The target is a carboxymuconolactone decarboxylase family protein from Actinomycetota.

Target sequence: MDQASSEQSSSTGQEITEAQARAARRTRGIERMSEIYNFEVGDGPGDFYGYTLEHLFGDIWERPGLSLRDRRLLLIGLMVADGLSDTLQVQLDSCLDKGDLSADDLEEIVVFLSHYAGWPKGAGLNNQVSTAIGRHNKKLAKQAEES

Starting antibody Fv, numbered sequentially along each chain: VH: EVQLVQSGPELKKPGASVKVSCKASGYTYTVRFMNWVRQAPGQGLEWMGWINISTSQTTYADDFKGRFVFSLDTSVSTAYLQISSLKAEDTAVYYCERRVLESNWGQGTLVTVSS VL: DIQVTQSPSSLSASVGDRVTITCITSTDIFAFLNWYQQKPGKVPKLLISGAEILQPGVPSRFSGSGSGTDFTLTISSLQPEDVATYYCLQQYRKLHTFGQGTKVEIK

Modelled complex:
Amino acid sequence: MDQASSEQSSSTGQEITEAQARAARRTRGIERMSEIYNFEVGDGPGDFYGYTLEHLFGDIWERPGLSLRDRRLLLIGLMVADGLSDTLQVQLDSCLDKGDLSADDLEEIVVFLSHYAGWPKGAGLNNQVSTAIGRHNKKLAKQAEES
Amino acid sequence: EVQLVQSGPELKKPGASVKVSCKASGYTYTVRFMNWVRQAPGQGLEWMGWINISTSQTTYADDFKGRFVFSLDTSVSTAYLQISSLKAEDTAVYYCERRVLESNWGQGTLVTVSS
Amino acid sequence: DIQVTQSPSSLSASVGDRVTITCITSTDIFAFLNWYQQKPGKVPKLLISGAEILQPGVPSRFSGSGSGTDFTLTISSLQPEDVATYYCLQQYRKLHTFGQGTKVEIK
């Protein structure tokens, strides 16, 4: 039995090409990454930035299975263990600014991770947490003064 | 089409205050950050800082910490730059700018500070 | 703060000439550098983002290159409508910095 095409395309409307769909995901990835890091993220060239913006931030971070808070906790643990101090500082500052983790939460994380990652890495984390809390408190004080 | 429309030119005396507005119009997309940029007469562009539209959190370049305050009124889709204790050196064109989807600049607001 | 040194501060060239403008940053900013064009009396316009990504509607004679600390804007064949001041902007994380600008004129 020959089915004469039940497949109808939306040929009367605009079709979104794969290139247009990728560009939309890239724009959304920039917006999402900027939201998560709490600063305006720029675009970048090549496949690394393409996968970072279009897939990691445009899709993976949008998955419903873990909260923003959960994902930050996973990343903080990973970055402490791998010694990725620059990227760790971005997470610490942004989580406080976004309110995903409190200063008290970060102090508990220092205690906990010092016992699992070891005291030299815990000391590094403690210094970075203290720096992030200090910056955040200065921002709060300035906002209260400007109100 | 997206537009950023700024308030008109201001003439002020030293010591006064000014509030420049930047209204977003003609669009229905989410705006995350508004940047402010200064250009003194005959000079280059200076990035002043940004305000996060969603959280009202601000970041200022070092030279603009103090007398310069960014704020929002989201009910009218408007960002503000307030400058207190005006000095002659504050004479400049002040731009608002967004970068997310495409670079979009306000037309600029000339603030003139003279006695 | 990341310093940005843009050179030259001004240049004069003939129509059809290749023009090169450079920005050097005080620290590694990877590829987070933009190029802007400002024509006299006009607002700035983004030409290139992410060091080398040409914006829609920008003529293909404009190109950008570089990463790390050294960046270049090239106009392969200068046209009369390219008379403007060009600025780079480093956009690495929270604090941004414009270069001082390069004024381009036609001889």
């Amino acid at each position: 039995m020959d089915q004469a095409s039940s497949e109808q395309s939306s040929s009367t409307g605009q079709e979104i090409t794969e290139a247009q769909a990728r560009a939309a995901r890239r724009t959304r990835g920039i917006e999402r990454m900027s939201e998560i890091y709490n600063f305006e993220v720029g675009d970048g060239p090549g496949d690394f930035y393409g996968y970072t913006l279009e897939h990691l931030f445009g899709d993976i971070w949008e998955r419903p299975g873990l909260s923003l808070r959960d994902r930050r906790l996973l990343l903080i643990g990973l970055m402490v263990a791998d010694g990725l101090s620059d990227t760790l500082q971005v997470q610490l500052d942004s989580c406080l600014d976004k309110g995903d983790l409190s200063a008290d939460d970060l102090e508990e994380i220092v205690v906990f991770l010092s016992h699992y990652a070891g005291w030299p890495k815990g000391a590094g984390l403690n210094n970075q947490v203290s720096t992030a809390i200090g910056r955040h408190n200065k921002k709060l004080a300035k906002q209260a003064e400007e109100s | 089409e997206v537009q950023l429309v700024q308030s008109g030119p201001e003439l002020k005396k030293p010591g006064a205050s000014v509030k420049v507005s930047c209204k977003a119009s003609g669009y229905t997309y989410t705006v995350r950050f508004m940047n402010w940029v200064r250009q003194a007469p005959g000079q280059g562009l200076e990035w002043m800082g940004w305000i996060n539209i969603s959280t009202s959190q601000t970041t200022y370049a070092d030279d603009f910490k103090g007398r310069f305050v960014f704020s929002l009124d989201t009910s009218v889709s408007t960002a503000y730059l307030q400058i207190s204790s005006l000095k002659a050196e504050d004479t400049a064109v002040y731009y608002c700018e967004r970068r997310v989807l495409e670079s979009n600049w306000g037309q600029g607001t000339l603030v003139t500070v003279s006695s | 703060d990341i310093q940005v040194t843009q050179s030259p501060s001004s240049l004069s060239a003939s129509v059809g000439d290749r023009v090169t403008i450079t920005c050097i940053t005080s620290t590694d900013i990877f590829a987070f550098l933009n190029w802007y064009q400002q024509k006299p009396g006009k607002v700035p316009k983004l030409l290139i983002s992410g060091a080398e990504i040409l914006q829609p509607g920008v003529p293909s004679r404009f190109s950008g290159s570089g990463s790390g600390t050294d960046f270049t804007l090239t106009i392969s064949s200068l046209q009369p409508e390219d008379v403007a001041t060009y600025y780079c902007l480093q956009q690495y994380r929270k604090l941004h910095t414009f270069g001082q600008g390069t004024k381009v004129e036609i001889k």

All structures and binding effects described here are computed, and none has been measured.

## Trial 1: heavy-chain 56 and 58

Heavy-chain Ser56Tyr and Thr58Ile are together predicted to be deleterious, so the starting design remains the running best. Both original CDR-H2 residues graze target Gln143, whereas neither replacement makes a steady contact. Heavy-chain Val69 also loses its packing against target Glu146, suggesting that this edge of the interface loosens.

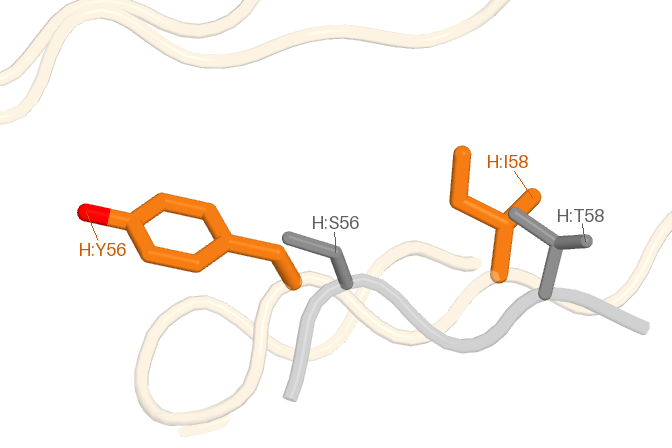
Heavy-chain Ser56Tyr and Thr58Ile, with no target residue near enough to draw; close-ups show old side chains in gray, new ones in orange and target residues in blue. Throughout, dashed lines are the polar contacts of just the one model drawn; the text counts only contacts that most of the models share.

## Trial 2: heavy-chain 33, light-chain 94

With heavy-chain Phe33Val and light-chain Lys94His, predicted affinity falls sharply, and the pair is dropped. Phe33, in CDR-H1, lies against target Ser34, Asn38, Phe39 and Glu40. Lys94, in CDR-L3, touches target Phe39 and forms a salt bridge with target Asp97. The variant cannot be placed reliably. Valine may be too small to replace the ring, but either substitution could be responsible.

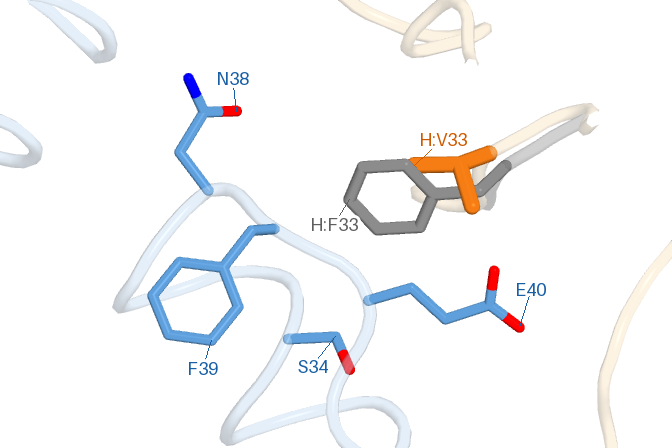
Heavy-chain Phe33Val beside target Ser34, Asn38, Phe39 and Glu40.

## Trial 3: heavy-chain 55, light-chain 93

Heavy-chain Thr55Phe with light-chain Arg93Asp is much less likely to bind, by the model, and is not kept. Thr55 only brushes target Asn38, while Arg93 packs against target Phe39 and Val90 and hydrogen-bonds to the backbone of target Asp86. No dependable complex emerges. Aspartate would bring negative charge near Asp86, and phenylalanine might crowd Asn38.

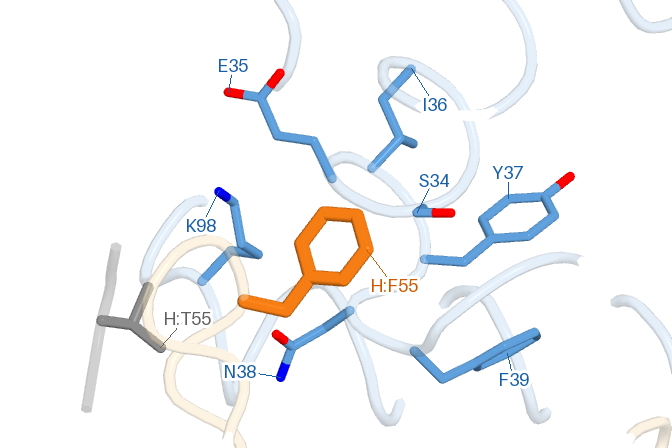
Heavy-chain Thr55Phe, laid onto the earlier pose, near target Ser34 through Phe39 and Lys98.

## Trial 4: light-chain 50 and 52

Light-chain Gly50Leu and Glu52Asp are predicted to be strongly deleterious, leaving the running best unchanged. In CDR-L2, Gly50 skims the target loop at Asp43, Gly44 and Pro45, and Glu52 rests on that proline. The variant's binding mode is uncertain. There may be no room for leucine, and the shorter aspartate may not reach Pro45.

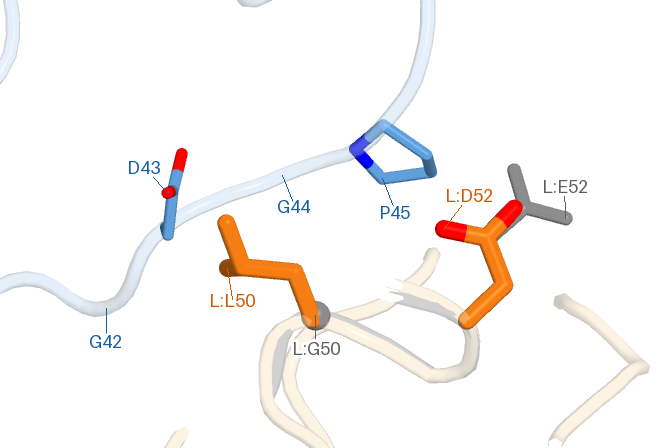
Light-chain Gly50Leu and Glu52Asp, laid onto the earlier pose, beside target Gly42 through Pro45.

## Trial 5: heavy-chain 53 and 101

Heavy-chain Ile53Gly and Leu101Thr raise predicted affinity, and the variant becomes the running best. In CDR-H3, Leu101 only packs against target Thr27. Threonine keeps that packing and adds a hydrogen bond, a good match for a hydroxyl-bearing partner. Position 53 has no steady target contact before or after, though an indirect effect of glycine cannot be excluded.

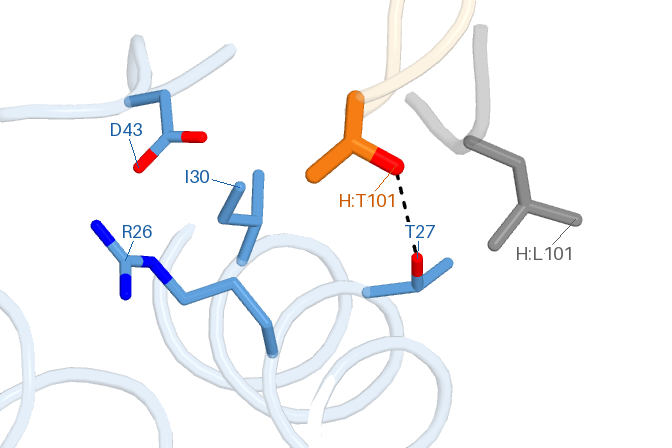
Heavy-chain Leu101Thr, with the old binder laid onto the new pose, near target Arg26, Thr27, Ile30 and Asp43.

## Trial 6: heavy-chain 99, light-chain 50

Predicted affinity falls steeply with heavy-chain Arg99Ser and light-chain Gly50Lys, and neither is carried forward. Arg99, in CDR-H3, holds target Glu40 through a salt bridge, packing and a backbone hydrogen bond. The variant has no trustworthy pose. Serine cannot supply the charge, while lysine adds bulk where Gly50 skirts target Asp43 through Pro45.

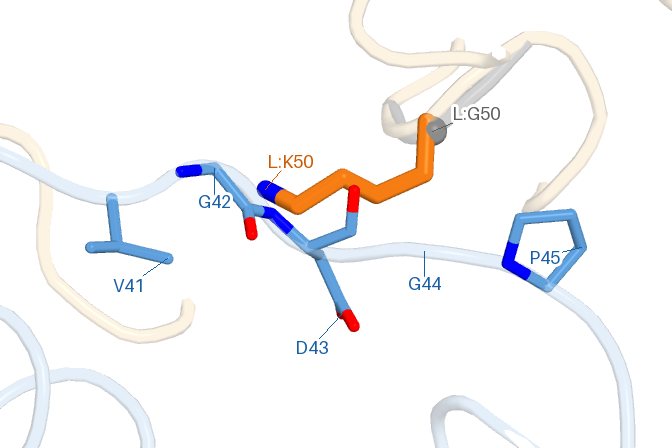
Light-chain Gly50Lys, laid onto the earlier pose, beside target Val41 through Pro45.

## Trial 7: heavy-chain 33 and 55

Heavy-chain Phe33His and Thr55Leu make binding far less likely, by the model, and are discarded. The complex cannot be modelled with confidence. Histidine keeps a ring, but a smaller, more polar one that may pack poorly around target Phe39. Leucine puts a hydrophobic group where Thr55 lightly touches the polar target residues Asn38 and Lys98.

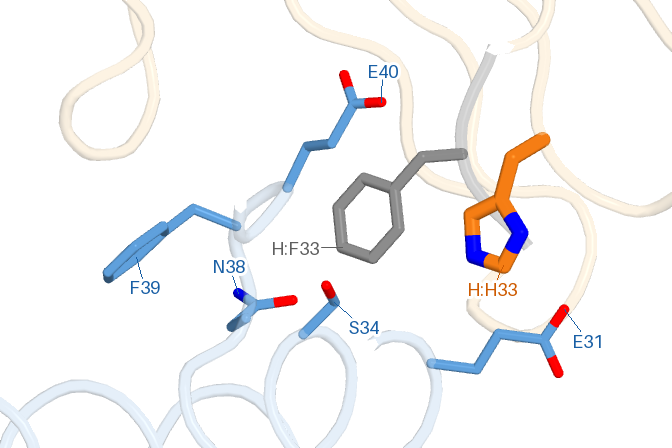
Heavy-chain Phe33His near target Glu31, Ser34, Asn38, Phe39 and Glu40.

## Trial 8: heavy-chain 98, light-chain 96

Heavy-chain Arg98Lys and light-chain His96Leu are predicted to be neutral, and the running best stands. Position 98 keeps its positive charge and has no steady target contact with either side chain. His96 makes only a glancing contact with target Glu40, which leucine loses at little apparent cost.

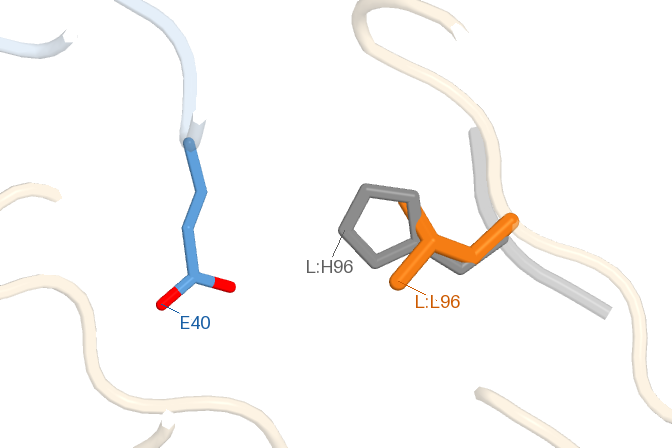
Light-chain His96Leu near target Glu40.

## Trial 9: heavy-chain 32 and 33, light-chain 50 and 92

Heavy-chain Arg32Ser and Phe33Leu, combined with light-chain Gly50Gln and Tyr92Glu, greatly lower predicted affinity and are set aside. No reliable pose is found. The heavy chain gives up Arg32, which packs against target Glu31, along with the Phe33 ring. The light chain gains bulk beside target Gly44 and a negative charge where Tyr92 grazes target Asp86. Any of these could contribute.

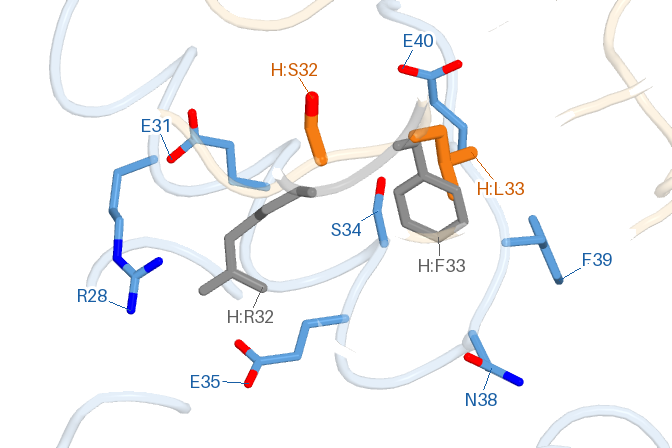
Heavy-chain Phe33Leu and Arg32Ser, laid onto the earlier pose, near target Glu31, Ser34, Asn38, Phe39 and Glu40.

## Trial 10: light-chain 30 and 94

Light-chain Phe30Arg and Lys94Tyr are predicted to be beneficial, and both enter the running best. In CDR-L1, Phe30 has only a faint contact with target Tyr49, whereas arginine forms a salt bridge with target Asp86. Tyr94 still packs against target Phe39. It gives up the lysine's salt bridge to target Asp97 but also removes a positive charge near target Lys139. The gain may come from the new bridge, the relieved repulsion or both.

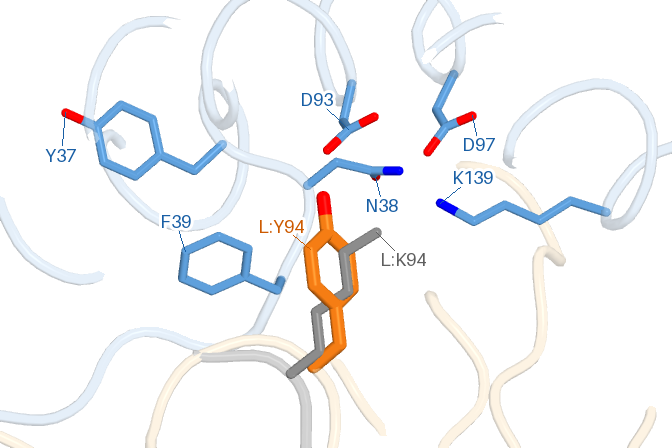
Light-chain Lys94Tyr near target Tyr37, Asn38, Phe39, Asp93, Asp97 and Lys139.

## Trial 11: heavy-chain 29, 31, 32 and 55

With heavy-chain Tyr29Phe, Val31Lys, Arg32Asn and Thr55Asn, predicted affinity rises, giving a new running best. Going into this trial, positions 29, 31 and 32 have no steady target contact. Phe29 still has none, but Lys31 and Asn32 pack against target Glu31, and Asn32 hydrogen-bonds to it. Asn55 turns a marginal contact with target Asn38 into a hydrogen bond, suggesting that a small amide suits this polar spot.

Elsewhere, heavy-chain Val100 now meets target Thr27 and Ile30, and heavy-chain Thr101 meets target Arg26, while light-chain Ile53 loses target Asp43. No single substitution can be given the credit.

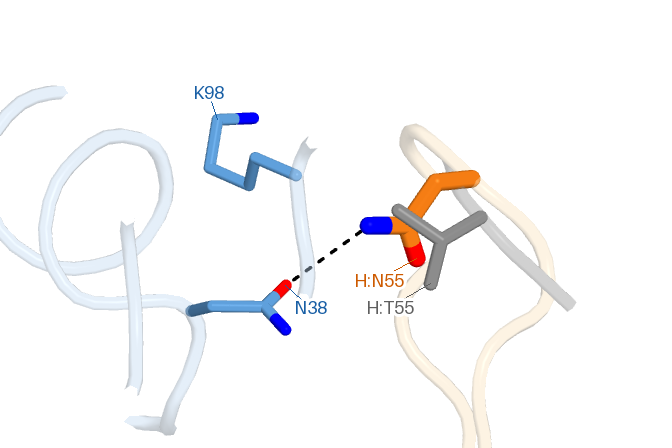
Heavy-chain Thr55Asn near target Asn38 and Lys98.

## Trial 12: light-chain 93 and 94

Light-chain Arg93Leu and Tyr94Leu are less likely to bind, by the model, and are not adopted. Both leucines still pack against target Phe39. However, position 93 loses its contact with target Val90 and the salt bridge that arginine by now makes with target Asp86. Hydrophobic contact with Phe39 alone seems insufficient, although the loss of the tyrosine ring may also matter.

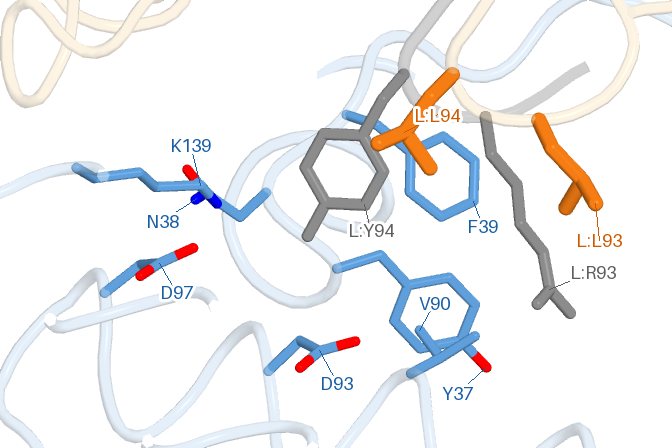
Light-chain Arg93Leu and Tyr94Leu near target Phe39, Val90, Asp93 and Asp97.

## Trial 13: heavy-chain 33, light-chain 93

Heavy-chain Phe33Leu with light-chain Arg93Thr is predicted to be severely deleterious, so the running best is retained. The variant's position on the target is unresolved. Both original residues pack against target Phe39. Leucine lacks the flat face of Phe33, and threonine has neither the reach nor the charge of Arg93 for target Asp86.

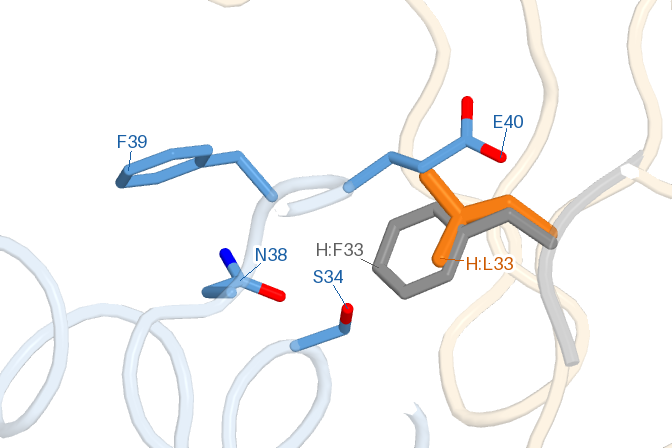
Heavy-chain Phe33Leu beside target Ser34, Asn38, Phe39 and Glu40.

## Trial 14: heavy-chain 33, light-chain 32

Heavy-chain Phe33Thr and light-chain Phe32Pro bring a large fall in predicted affinity and are rejected. Thr33 hydrogen-bonds to target Glu40 but loses the ring's packing across target Ser34, Asn38, Phe39 and Glu40. Pro32 keeps target Gly42 and loses target Tyr49. Light-chain Ala31 picks up that tyrosine and light-chain Ile53 regains target Asp43, but these contacts apparently cannot make up for the aromatic rings.

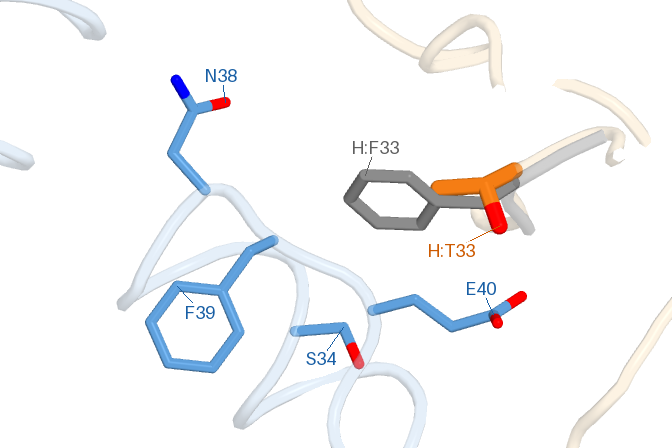
Heavy-chain Phe33Thr beside target Ser34, Asn38, Phe39 and Glu40.

## Trial 15: heavy-chain 99, light-chain 92

Heavy-chain Arg99Ser and light-chain Tyr92Leu leave the design much less likely to bind, by the model, and are not kept. Ser99 makes a backbone hydrogen bond to target Glu40, but the salt bridge is gone. Position 92 merely trades a slight contact with target Asp86 for one with target Phe39. The lost charge pair is the likelier cause, consistent with trial 6, though neither trial isolates it.

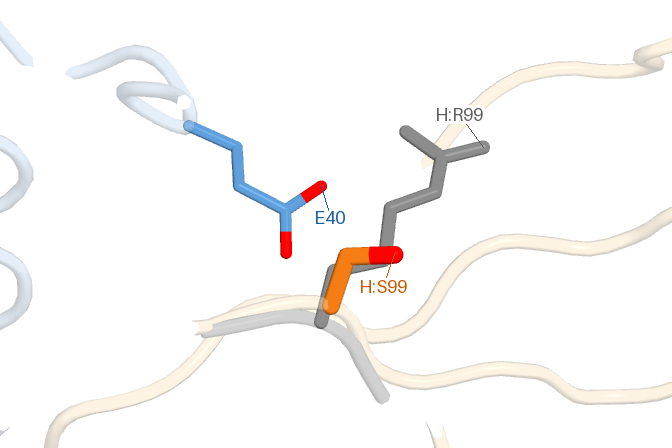
Heavy-chain Arg99Ser beside target Glu40.

## Final design and what the predictions favor

The overall best is the design from trial 11: VH: EVQLVQSGPELKKPGASVKVSCKASGYTFTKNFMNWVRQAPGQGLEWMGWINGSNSQTTYADDFKGRFVFSLDTSVSTAYLQISSLKAEDTAVYYCERRVTESNWGQGTLVTVSS VL: DIQVTQSPSSLSASVGDRVTITCITSTDIRAFLNWYQQKPGKVPKLLISGAEILQPGVPSRFSGSGSGTDFTLTISSLQPEDVATYYCLQQYRYLHTFGQGTKVEIK

It carries heavy-chain Tyr29Phe, Val31Lys, Arg32Asn, Ile53Gly, Thr55Asn and Leu101Thr, and light-chain Phe30Arg and Lys94Tyr. Its predicted affinity is far above that of the start, and its interface is modelled with confidence. The light-chain Arg30 salt bridge and heavy-chain Thr101 hydrogen bond seen earlier are not among its steady contacts.

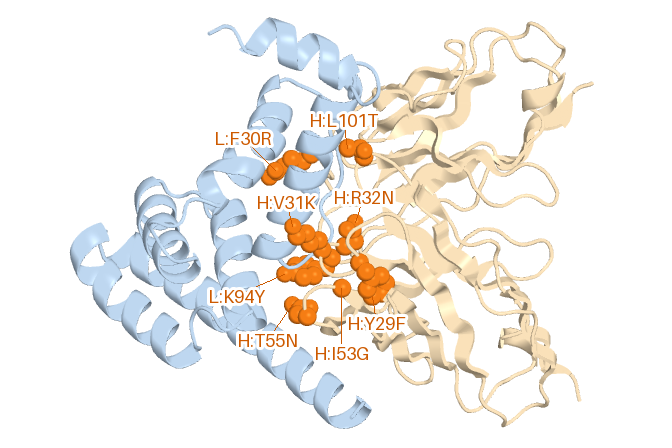
The final complex, with the target in pale blue, the binder in pale orange and side chains that differ from the start as orange spheres.

The predictions favor a binder centered on the target loop from Asn38 to Glu40. Aromatic rings at heavy-chain Phe33 and Trp50 and light-chain Tyr94 pack against target Phe39. Arginines meet the acidic residues: heavy-chain Arg99 pairs with target Glu40, heavy-chain Arg98 with target Glu31, and light-chain Arg93 with target Asp86.

Amides suit the polar surface. Heavy-chain Asn52, Asn55 and Gln57 hydrogen-bond to target Asn38, heavy-chain Asn35 to target Glu40, and heavy-chain Asn32 to target Glu31. At the edges, heavy-chain Val100 and Thr101 pack against the target helix from Arg26 to Ile30, and light-chain Phe32 covers target Gly42 and Tyr49.

The predictions disfavor replacing heavy-chain Phe33 or Arg99 or light-chain Arg93, adding a side chain at light-chain Gly50, and putting large hydrophobic residues at heavy-chain 55. Each of these changes is tested only alongside other substitutions, so the advice rests on recurring patterns.